# Designing a minibinder for a bacterial HTH gntR-type domain-containing protein

The target is a bacterial HTH gntR-type domain-containing protein.

Target sequence: MSGNRKAPIYVQLAETIKGRILRNEYRTGELISSAKDIEKEFEVSAITVRKATNILVQEGYLSSKQGIGTRVTRRPDDLAELKLSGNFWDWVDSALTRHLKPETHILEIVTVPCPKRIGELLKIKDDELIWRMKRVRKINGQPASFIVNHASLNLMAGVSEKHFSKQSFLNVFRDHCGVKLSGVEQSVWATVADIDISKKLEVDFGDPVFLVENTYLDSSQNPVEVSCFYFRGDKYVYKTKISF

Starting minibinder: NKLTPEEKQLIENFEFILEGVLGDKVDEFITEEEIEKMSKQEMKDFIKKIMEKFFPYHMENFGLFFFN

Folding the sequences together gives this model.
Amino acid sequence: MSGNRKAPIYVQLAETIKGRILRNEYRTGELISSAKDIEKEFEVSAITVRKATNILVQEGYLSSKQGIGTRVTRRPDDLAELKLSGNFWDWVDSALTRHLKPETHILEIVTVPCPKRIGELLKIKDDELIWRMKRVRKINGQPASFIVNHASLNLMAGVSEKHFSKQSFLNVFRDHCGVKLSGVEQSVWATVADIDISKKLEVDFGDPVFLVENTYLDSSQNPVEVSCFYFRGDKYVYKTKISF
Amino acid sequence: NKLTPEEKQLIENFEFILEGVLGDKVDEFITEEEIEKMSKQEMKDFIKKIMEKFFPYHMENFGLFFFN
């Protein structure tokens, strides 16, 4: 409980209301609880409620009109802008109709000792050297994802930085590495931005982040590459539809 | 013919997706003249065909393909 003792009560209240909005306890355009109801529920002053709701107005979660109340607004660039997964037609329709200005910024391509987790996924010994690339993809000038790719040095021997400026990593596998992919094992993790992730995504330390970990398999079912995507949790949604 | 701003944006977005899926081989599959005559639905159908051909396992994860 010590972490919450340092935040002012109105900040704690703002985060509580924000959490309710993010969990869809209010629909977009819906009025939240009245100031008086919030005062009663949380046993706080009217001033505290006003300070809390003002934070959320400034952050784009709420709007207020005198005499009417406080409504949930969605930030213009959140959830509907890009879906990480989901129905093909919905995603293609969204991608075709949006004003996207995608950019790729390669931060490094290096040889490193294999991290323990990556070695487990790729079935590579702990001390073996492997290929690593780090990238940030920006959309409309803002970081959208931080991406870390790991693969064997042999697989990546014919690949250089120029291949990744316009092509997907998977195109590079097909066209320059001779890899025919047959599947992917995917894990999705909820986490928070550490010091490194917060700098790459331009978010605050501790902000919500999705980690998507893809282990790609070749035609013989051997793992060949691990892609780790770090997405801002306040802008992106992982959505899937499973049909039977 | 003259394209509306919406038509130009649609074509730019389509070309960006094509580069993501086909890389340097876009011209082997479609010309600029053909693109200018396509409806939005024809563009979606074309994207579906090339994804099914080259990356069938990402049809339910197209967003993640796009980001990788």
């Amino acid at each position: 409980m010590s972490g919450n003792r340092k935040a002012p009560i109105y900040v704690q209240l703002a985060e509580t209301i924000k959490g309710r909005i993010l969990r869809n306890e209010y629909r977009t355009g819906e009025l939240i609880s009245s100031a008086k109801d919030i005062e009663k529920e949380f046993e706080v002053s009217a001033i505290t409620v006003r300070k809390a709701t003002n934070i959320l107005v400034q952050e784009g979660y709420l709007s207020s009109k005198q005499g009417i109340g406080t409504r949930v607004t969605r930030r213009p660039d959140d959830l509907a802008e890009l879906k990480l997964s989901g129905n093909f037609w919905d995603w293609v329709d969204s991608a075709l109709t949006r004003h996207l200005k995608p950019e790729t910024h390669i931060l490094e391509i290096v040889t490193v000792p294999c991290p323990k987790r990556i070695g487990e996924l790729l079935k590579i010994k702990d001390d073996e050297l492997i290929w690593r690339m780090k990238r940030v993809r920006k959309i409309n000038g803002q970081p959208a994802s931080f991406i870390v790719n790991h693969a064997s040095l042999n697989l990546m021997a014919g690949v250089s930085e120029k291949h990744f400026s316009k092509q997907s990593f998977l195109n590079v596998f097909r066209d320059h590495c001779g890899v025919k992919l047959s599947g992917v094992e995917q894990s999705v993790w909820a986490t928070v931005a550490d010091i490194d992730i917060s700098k790459k995504l331009e978010v605050d330390f501790g902000d919500p982040v999705f980690l998507v970990e893809n282990t790609y398999l070749d035609s013989s079912q051997n793992p060949v590459e691990v892609s780790c995507f770090y997405f801002r949790g306040d802008k992106y949604v992982y959505k899937t539809k499973i049909s039977f | 013919n003259k394209l509306t701003p919406e038509e130009k944006q649609l074509i730019e977005n389509f070309e960006f997706i094509l580069e993501g899926v086909l890389g340097d081989k876009v011209d082997e599959f479609i010309t600029e003249e053909e693109i200018e005559k396509m409806s939005k639905q024809e563009m979606k159908d074309f994207i579906k065909k090339i994804m099914e051909k080259f990356f069938p396992y990402h049809m339910e994860n197209f967003g993640l393909f796009f980001f990788n």

All structures here are computed, and every statement about binding comes from a prediction of the interface, not a measurement.

## The binder's helix 4 and the preceding loop

The first candidate, Y57->R + F67->N, is a much poorer predicted binder than the starting design. Originally, binder Y57 hydrogen-bonds to the backbone of target S182, while binder F67 rests against target A144, F229 and F231. The mutant cannot be placed reliably. A polar asparagine seems ill suited to that hydrophobic patch, but either mutation could be responsible. Neither is kept.

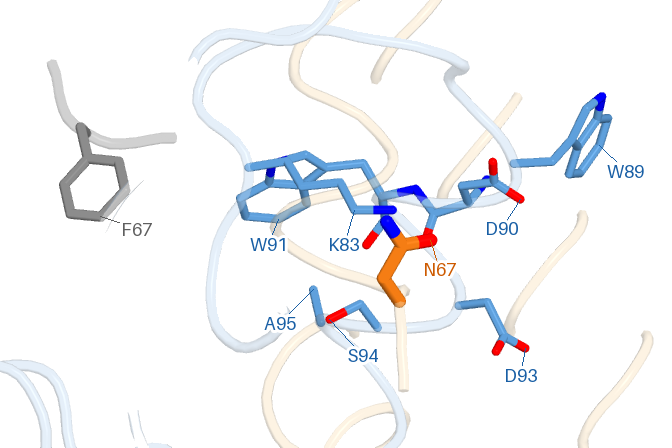
F67->N is overlaid on the earlier pose near target W89, W91 and D93, with the old side chain gray, the new one orange and target residues blue. The close-ups each come from a single predicted structure, whose polar contacts are dashed; the text counts only contacts that most of the models share.

F62->P gives a better predicted binder and becomes the best design so far. At the start of binder helix 4, the phenylalanine touches target F88, W91 and V92. Proline keeps F88 and W91 but loses V92, and binder Y57 gains contact with target L181. Proline often suits the start of a helix, so it may steady the backbone while still offering the aromatic rings a nonpolar surface.

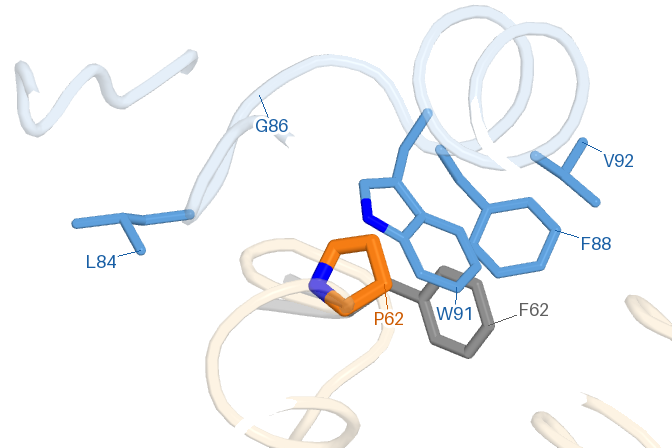
F62->P is shown with target F88, W91 and V92.

With F66->D + F67->L added, the design is a better predicted binder again, and both mutations carry forward. Binder F66 simply leans on target W91. Aspartate preserves that contact and adds a hydrogen bond to W91, a salt bridge with target R98 and a backbone hydrogen bond to target R137. The smaller L67 touches less of the target than F67 but retains L84, F229 and F231. Elsewhere, binder E12 gains a salt bridge with target K101, while binder K40 loses one with target D93. Aspartate's polar partners are an attractive explanation, although neither mutation is tested alone.

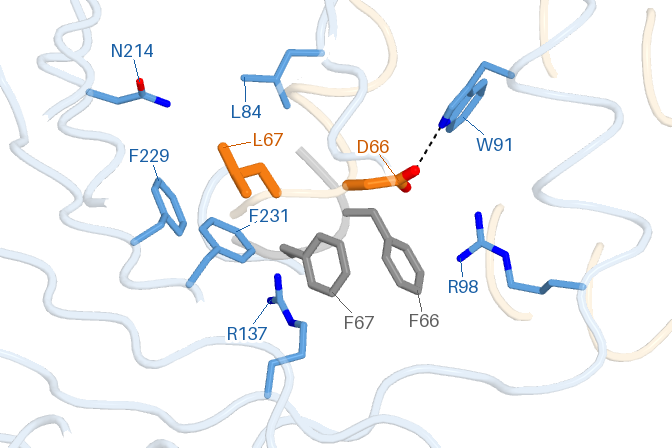
F66->D + F67->L is shown with target L84, W91, R98, R137, F229 and F231.

F55->M is about as good a predicted binder as the best design so far and is not adopted. The phenylalanine in this binder loop lies against target L170 and R174, whereas methionine meets N171. Binder K40 recovers its salt bridge, but binder L64 loses contact with target L84 and V184. The gains and losses may roughly cancel.

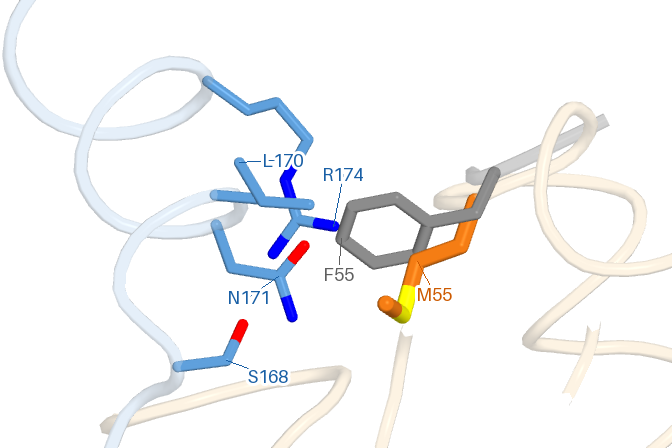
F55->M appears beside target L170, N171 and R174.

## Helices 1 and 3 of the binder

L10->K + F54->L makes a far poorer predicted binder. Before the change, L10 in binder helix 1 touches target L96, and F54 in helix 3 lies against target R174. Afterward, there is no trustworthy model of the complex. A charge beside L96 could be costly, as could removing an aromatic face from the arginine, and this pair cannot separate the two.

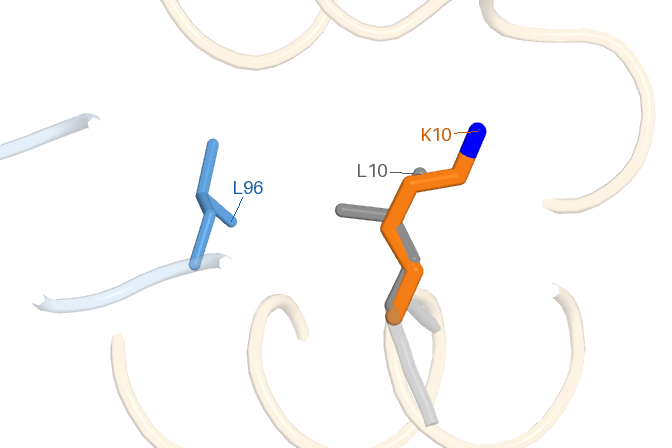
L10->K is overlaid on the earlier pose beside target L96.

F16->V is neither a better nor a poorer predicted binder, so F16 stays. The ring reaches from binder helix 1 to target K101 and P102. Valine only grazes K101, and the salt bridge from binder E12 to K101 disappears. These contacts appear dispensable.

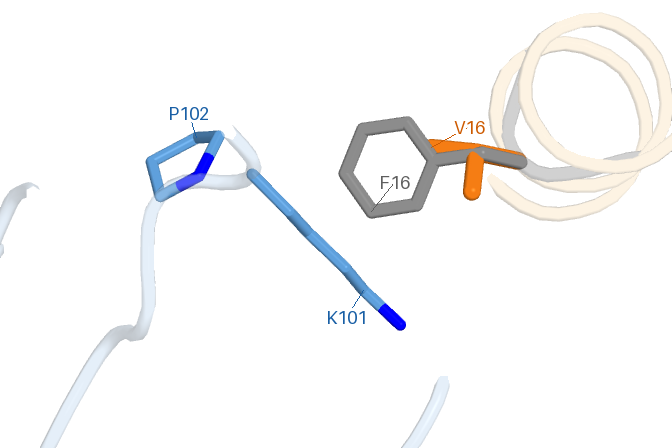
F16->V is shown with target K101 and P102.

One helical turn earlier, N13->W produces a much poorer predicted binder. Binder N13 sits against target L96 and hydrogen-bonds to the backbone at L96 and R98, where a target helix ends. The tryptophan variant has no dependable placement. A small amide is well suited to satisfying exposed backbone groups, and a bulky indole probably cannot reproduce that geometry.

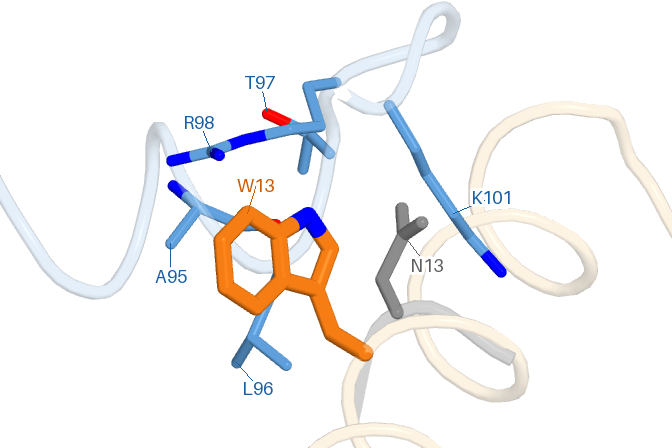
N13->W is overlaid on the earlier pose near target L96, T97 and R98.

## The binder's helix 3 and the following loop

H58->L yields a better predicted binder and becomes the best design so far. In this binder loop, histidine rests against target L170, while leucine makes only marginal contact with it. The contacts do not explain the gain, which might instead come from a change in the loop's shape.

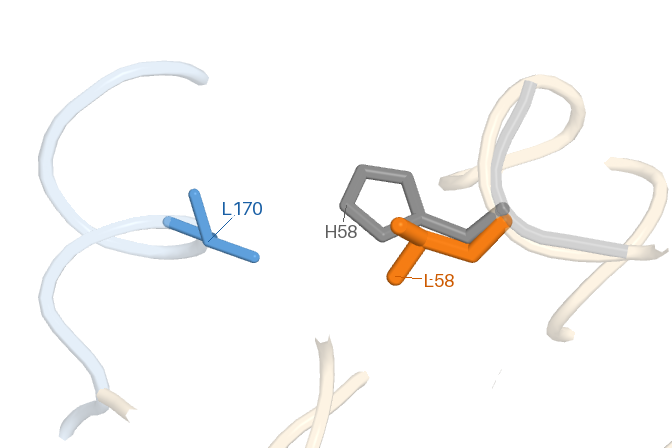
H58->L is shown beside target L170.

I47->V comes out as a comparable predicted binder and is not retained. From binder helix 3, isoleucine touches target V92 and L96, and valine touches W91 and V92. Both are branched and hydrophobic, which probably lets either serve on this nonpolar face.

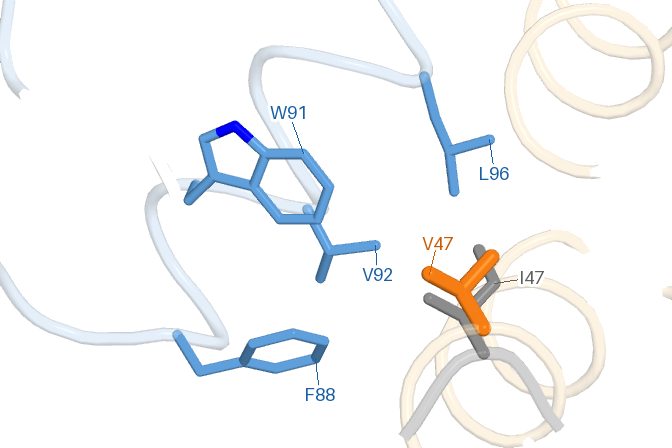
I47->V appears with target F88, W91, V92 and L96.

F55->M, now made in the design carrying L58, is a far poorer predicted binder. Binder F55 here contacts target L170 and N171, and with methionine the complex cannot be modelled with confidence. The same mutation is tolerated alongside H58. Perhaps the ring matters more once position 58 has nearly let go of L170, so a neutral result need not transfer between backgrounds.

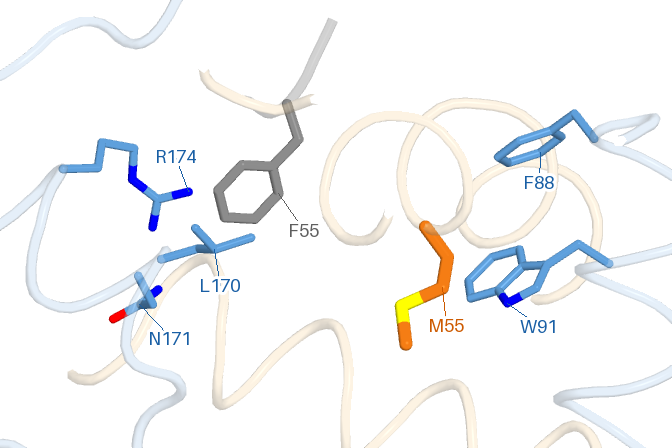
F55->M is overlaid on the earlier pose near target L170, N171 and R174.

M51->F + F65->L is roughly level with the best design so far as a predicted binder, and neither mutation is kept. In binder helix 3, F51 retains methionine's contact with target F88 and also reaches W91. In helix 4, L65 touches W91 just as F65 does. Binder K25 gains a salt bridge with target D175, while binder N68 loses a backbone hydrogen bond to target R135. Both substitutions preserve hydrophobic character, which may be all that this surface asks of them.

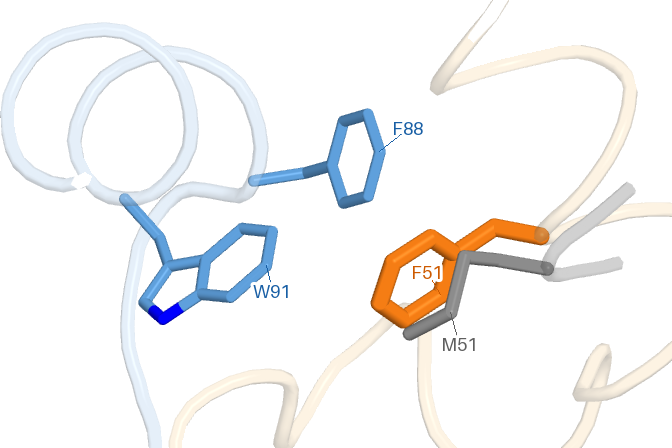
M51->F is shown with target F88 and W91.

## Helix 1 and the binder's C-terminal segment

The candidate G20->Q + F55->M is a much poorer predicted binder. In the best design so far, the backbone of G20 in binder helix 1 hydrogen-bonds to target S168, and binder F55 covers target L170 and N171. No convincing complex emerges for the mutant. Glutamine might crowd the close approach that glycine allows, but F55->M alone already causes a large drop, so this says little about position 20.

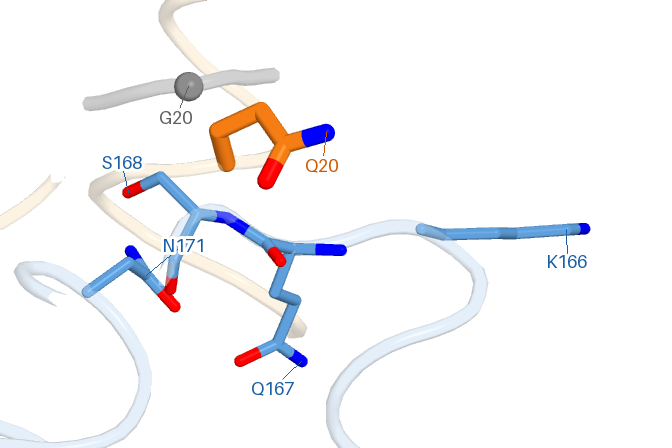
G20->Q is overlaid on the earlier pose near target Q167, S168 and N171.

L10->Y also turns out a far poorer predicted binder. Tyrosine keeps leucine's contact with target L96 and extends to T97, but the binder shifts on the target, and its V21 loses a backbone hydrogen bond to target N171. The larger ring may displace helix 1, so that an added local contact costs an interaction farther along.

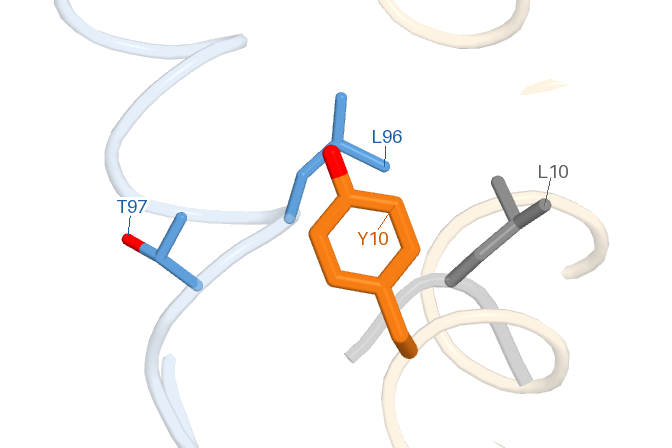
L10->Y is shown with target L96 and T97.

Tested alone, F65->L remains an equivalent predicted binder, so F65 stays. Either side chain touches target W91. The backbone hydrogen bond from binder G20 switches from target S168 to N171, and binder K25 again pairs with target D175. As in the earlier combination, position 65 seems not to need an aromatic ring.

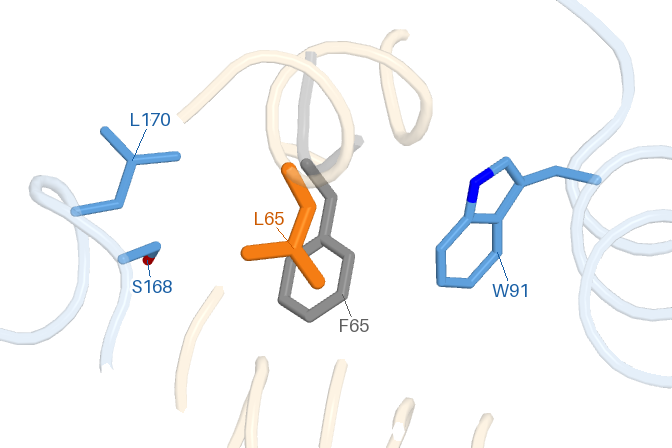
F65->L appears with target W91, S168 and L170.

F14->A leaves a much poorer predicted binder. F14 is another residue of binder helix 1 that leans on target L96, and the alanine variant has no reliable bound arrangement. Removing the ring probably leaves a hydrophobic gap, and it could also loosen the binder's own fold.

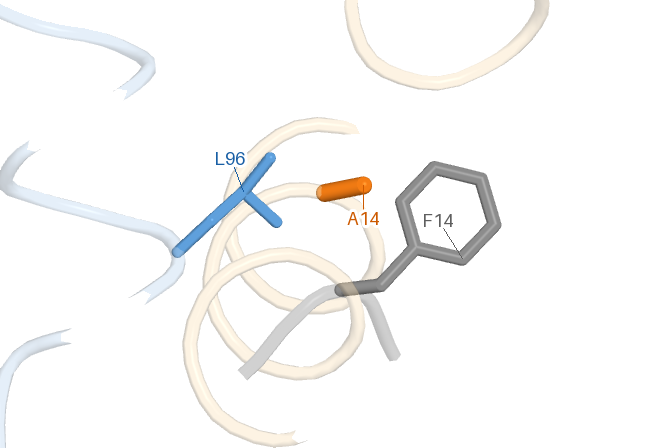
F14->A is overlaid on the earlier pose beside target L96.

## Binder positions 55 to 62

With L58->I, the design is a far poorer predicted binder. Binder L58 only brushes target L170, yet its isomer leaves the placement of the whole binder uncertain. So faint a contact does not account for this. Isoleucine branches nearer the backbone than leucine or histidine, which may strain the loop.

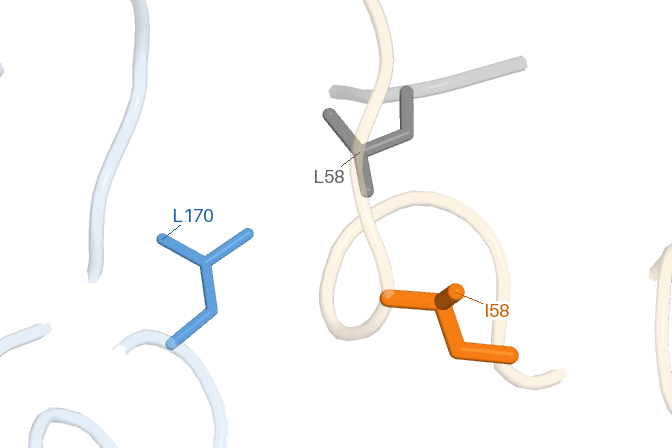
L58->I is overlaid on the earlier pose beside target L170.

The reversion P62->F gives a much poorer predicted binder. Binder P62 sits against target F88 and W91, and restoring phenylalanine yields no credible complex, even though the starting design accommodates it. Proline is thus favored in both backgrounds, and the mutations since added at 58, 66 and 67 may rely on the backbone shape it sets.

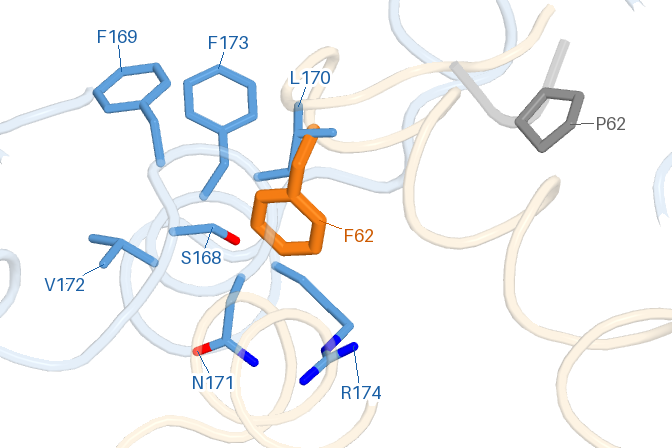
P62->F is overlaid on the earlier pose near target F169, L170 and N171.

F55->M + E60->K is likewise a far poorer predicted binder. Beforehand, binder F55 contacts target L170 and N171, and binder E60 forms a backbone-to-backbone hydrogen bond with target G86. The mutant cannot be positioned with any certainty. Lysine could in principle make the same backbone bond, and F55->M is enough to explain the drop, so the effect of reversing the charge remains unknown.

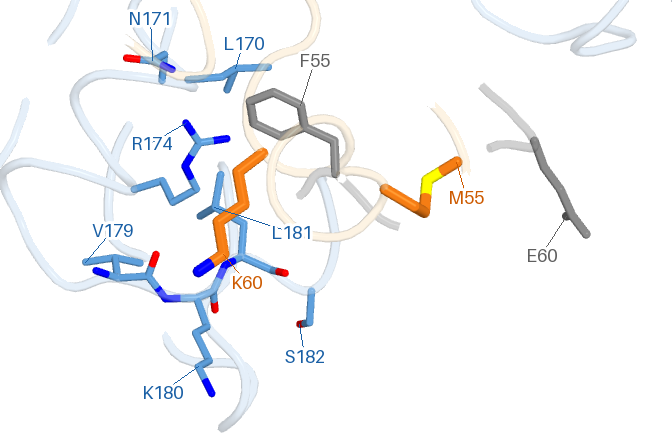
F55->M + E60->K is overlaid on the earlier pose near target L170, N171, R174 and L181.

## What this target wants from a binder

The best design overall carries H58->L + F62->P + F66->D + F67->L. It is a much better predicted binder than the start, with a confidently modelled interface.

Final sequence: NKLTPEEKQLIENFEFILEGVLGDKVDEFITEEEIEKMSKQEMKDFIKKIMEKFFPYLMENPGLFDLN

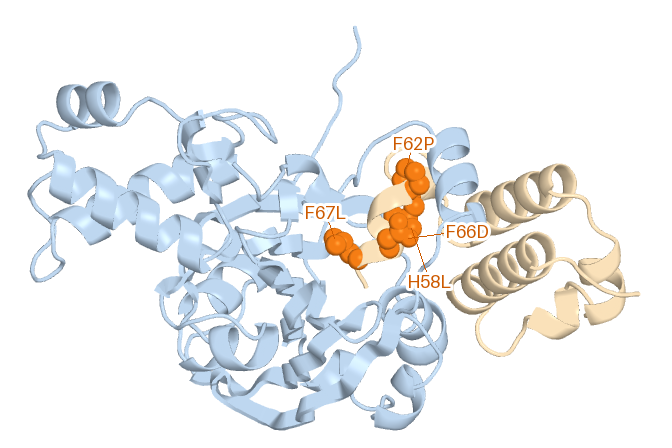
The whole final complex shows the target in pale blue, the binder in pale orange and the side chains that differ from the start as orange spheres.

The predictions favor hydrophobic cover over target F88, W91, V92 and L96. Around L96, they prefer leucine at binder position 10, phenylalanine at 14 and a small backbone-binding amide at 13. Nonpolar alternatives are tolerated at binder positions 47 and 65, and at 51 in the one combination tested, while the ring at 16 looks optional.

Toward the binder's C-terminus, the predictions favor leucine at 58, proline at 62 and, alongside L58, phenylalanine at 55 against target L170. They also favor the pairing of an acidic D66, facing target W91 and R98, with a hydrophobic L67 against target L84, F229 and F231.

The changes they disfavor are bulky aromatics at binder positions 10 and 13, alanine at 14, isoleucine at 58, a return to phenylalanine at 62, and methionine at 55 once L58 is present.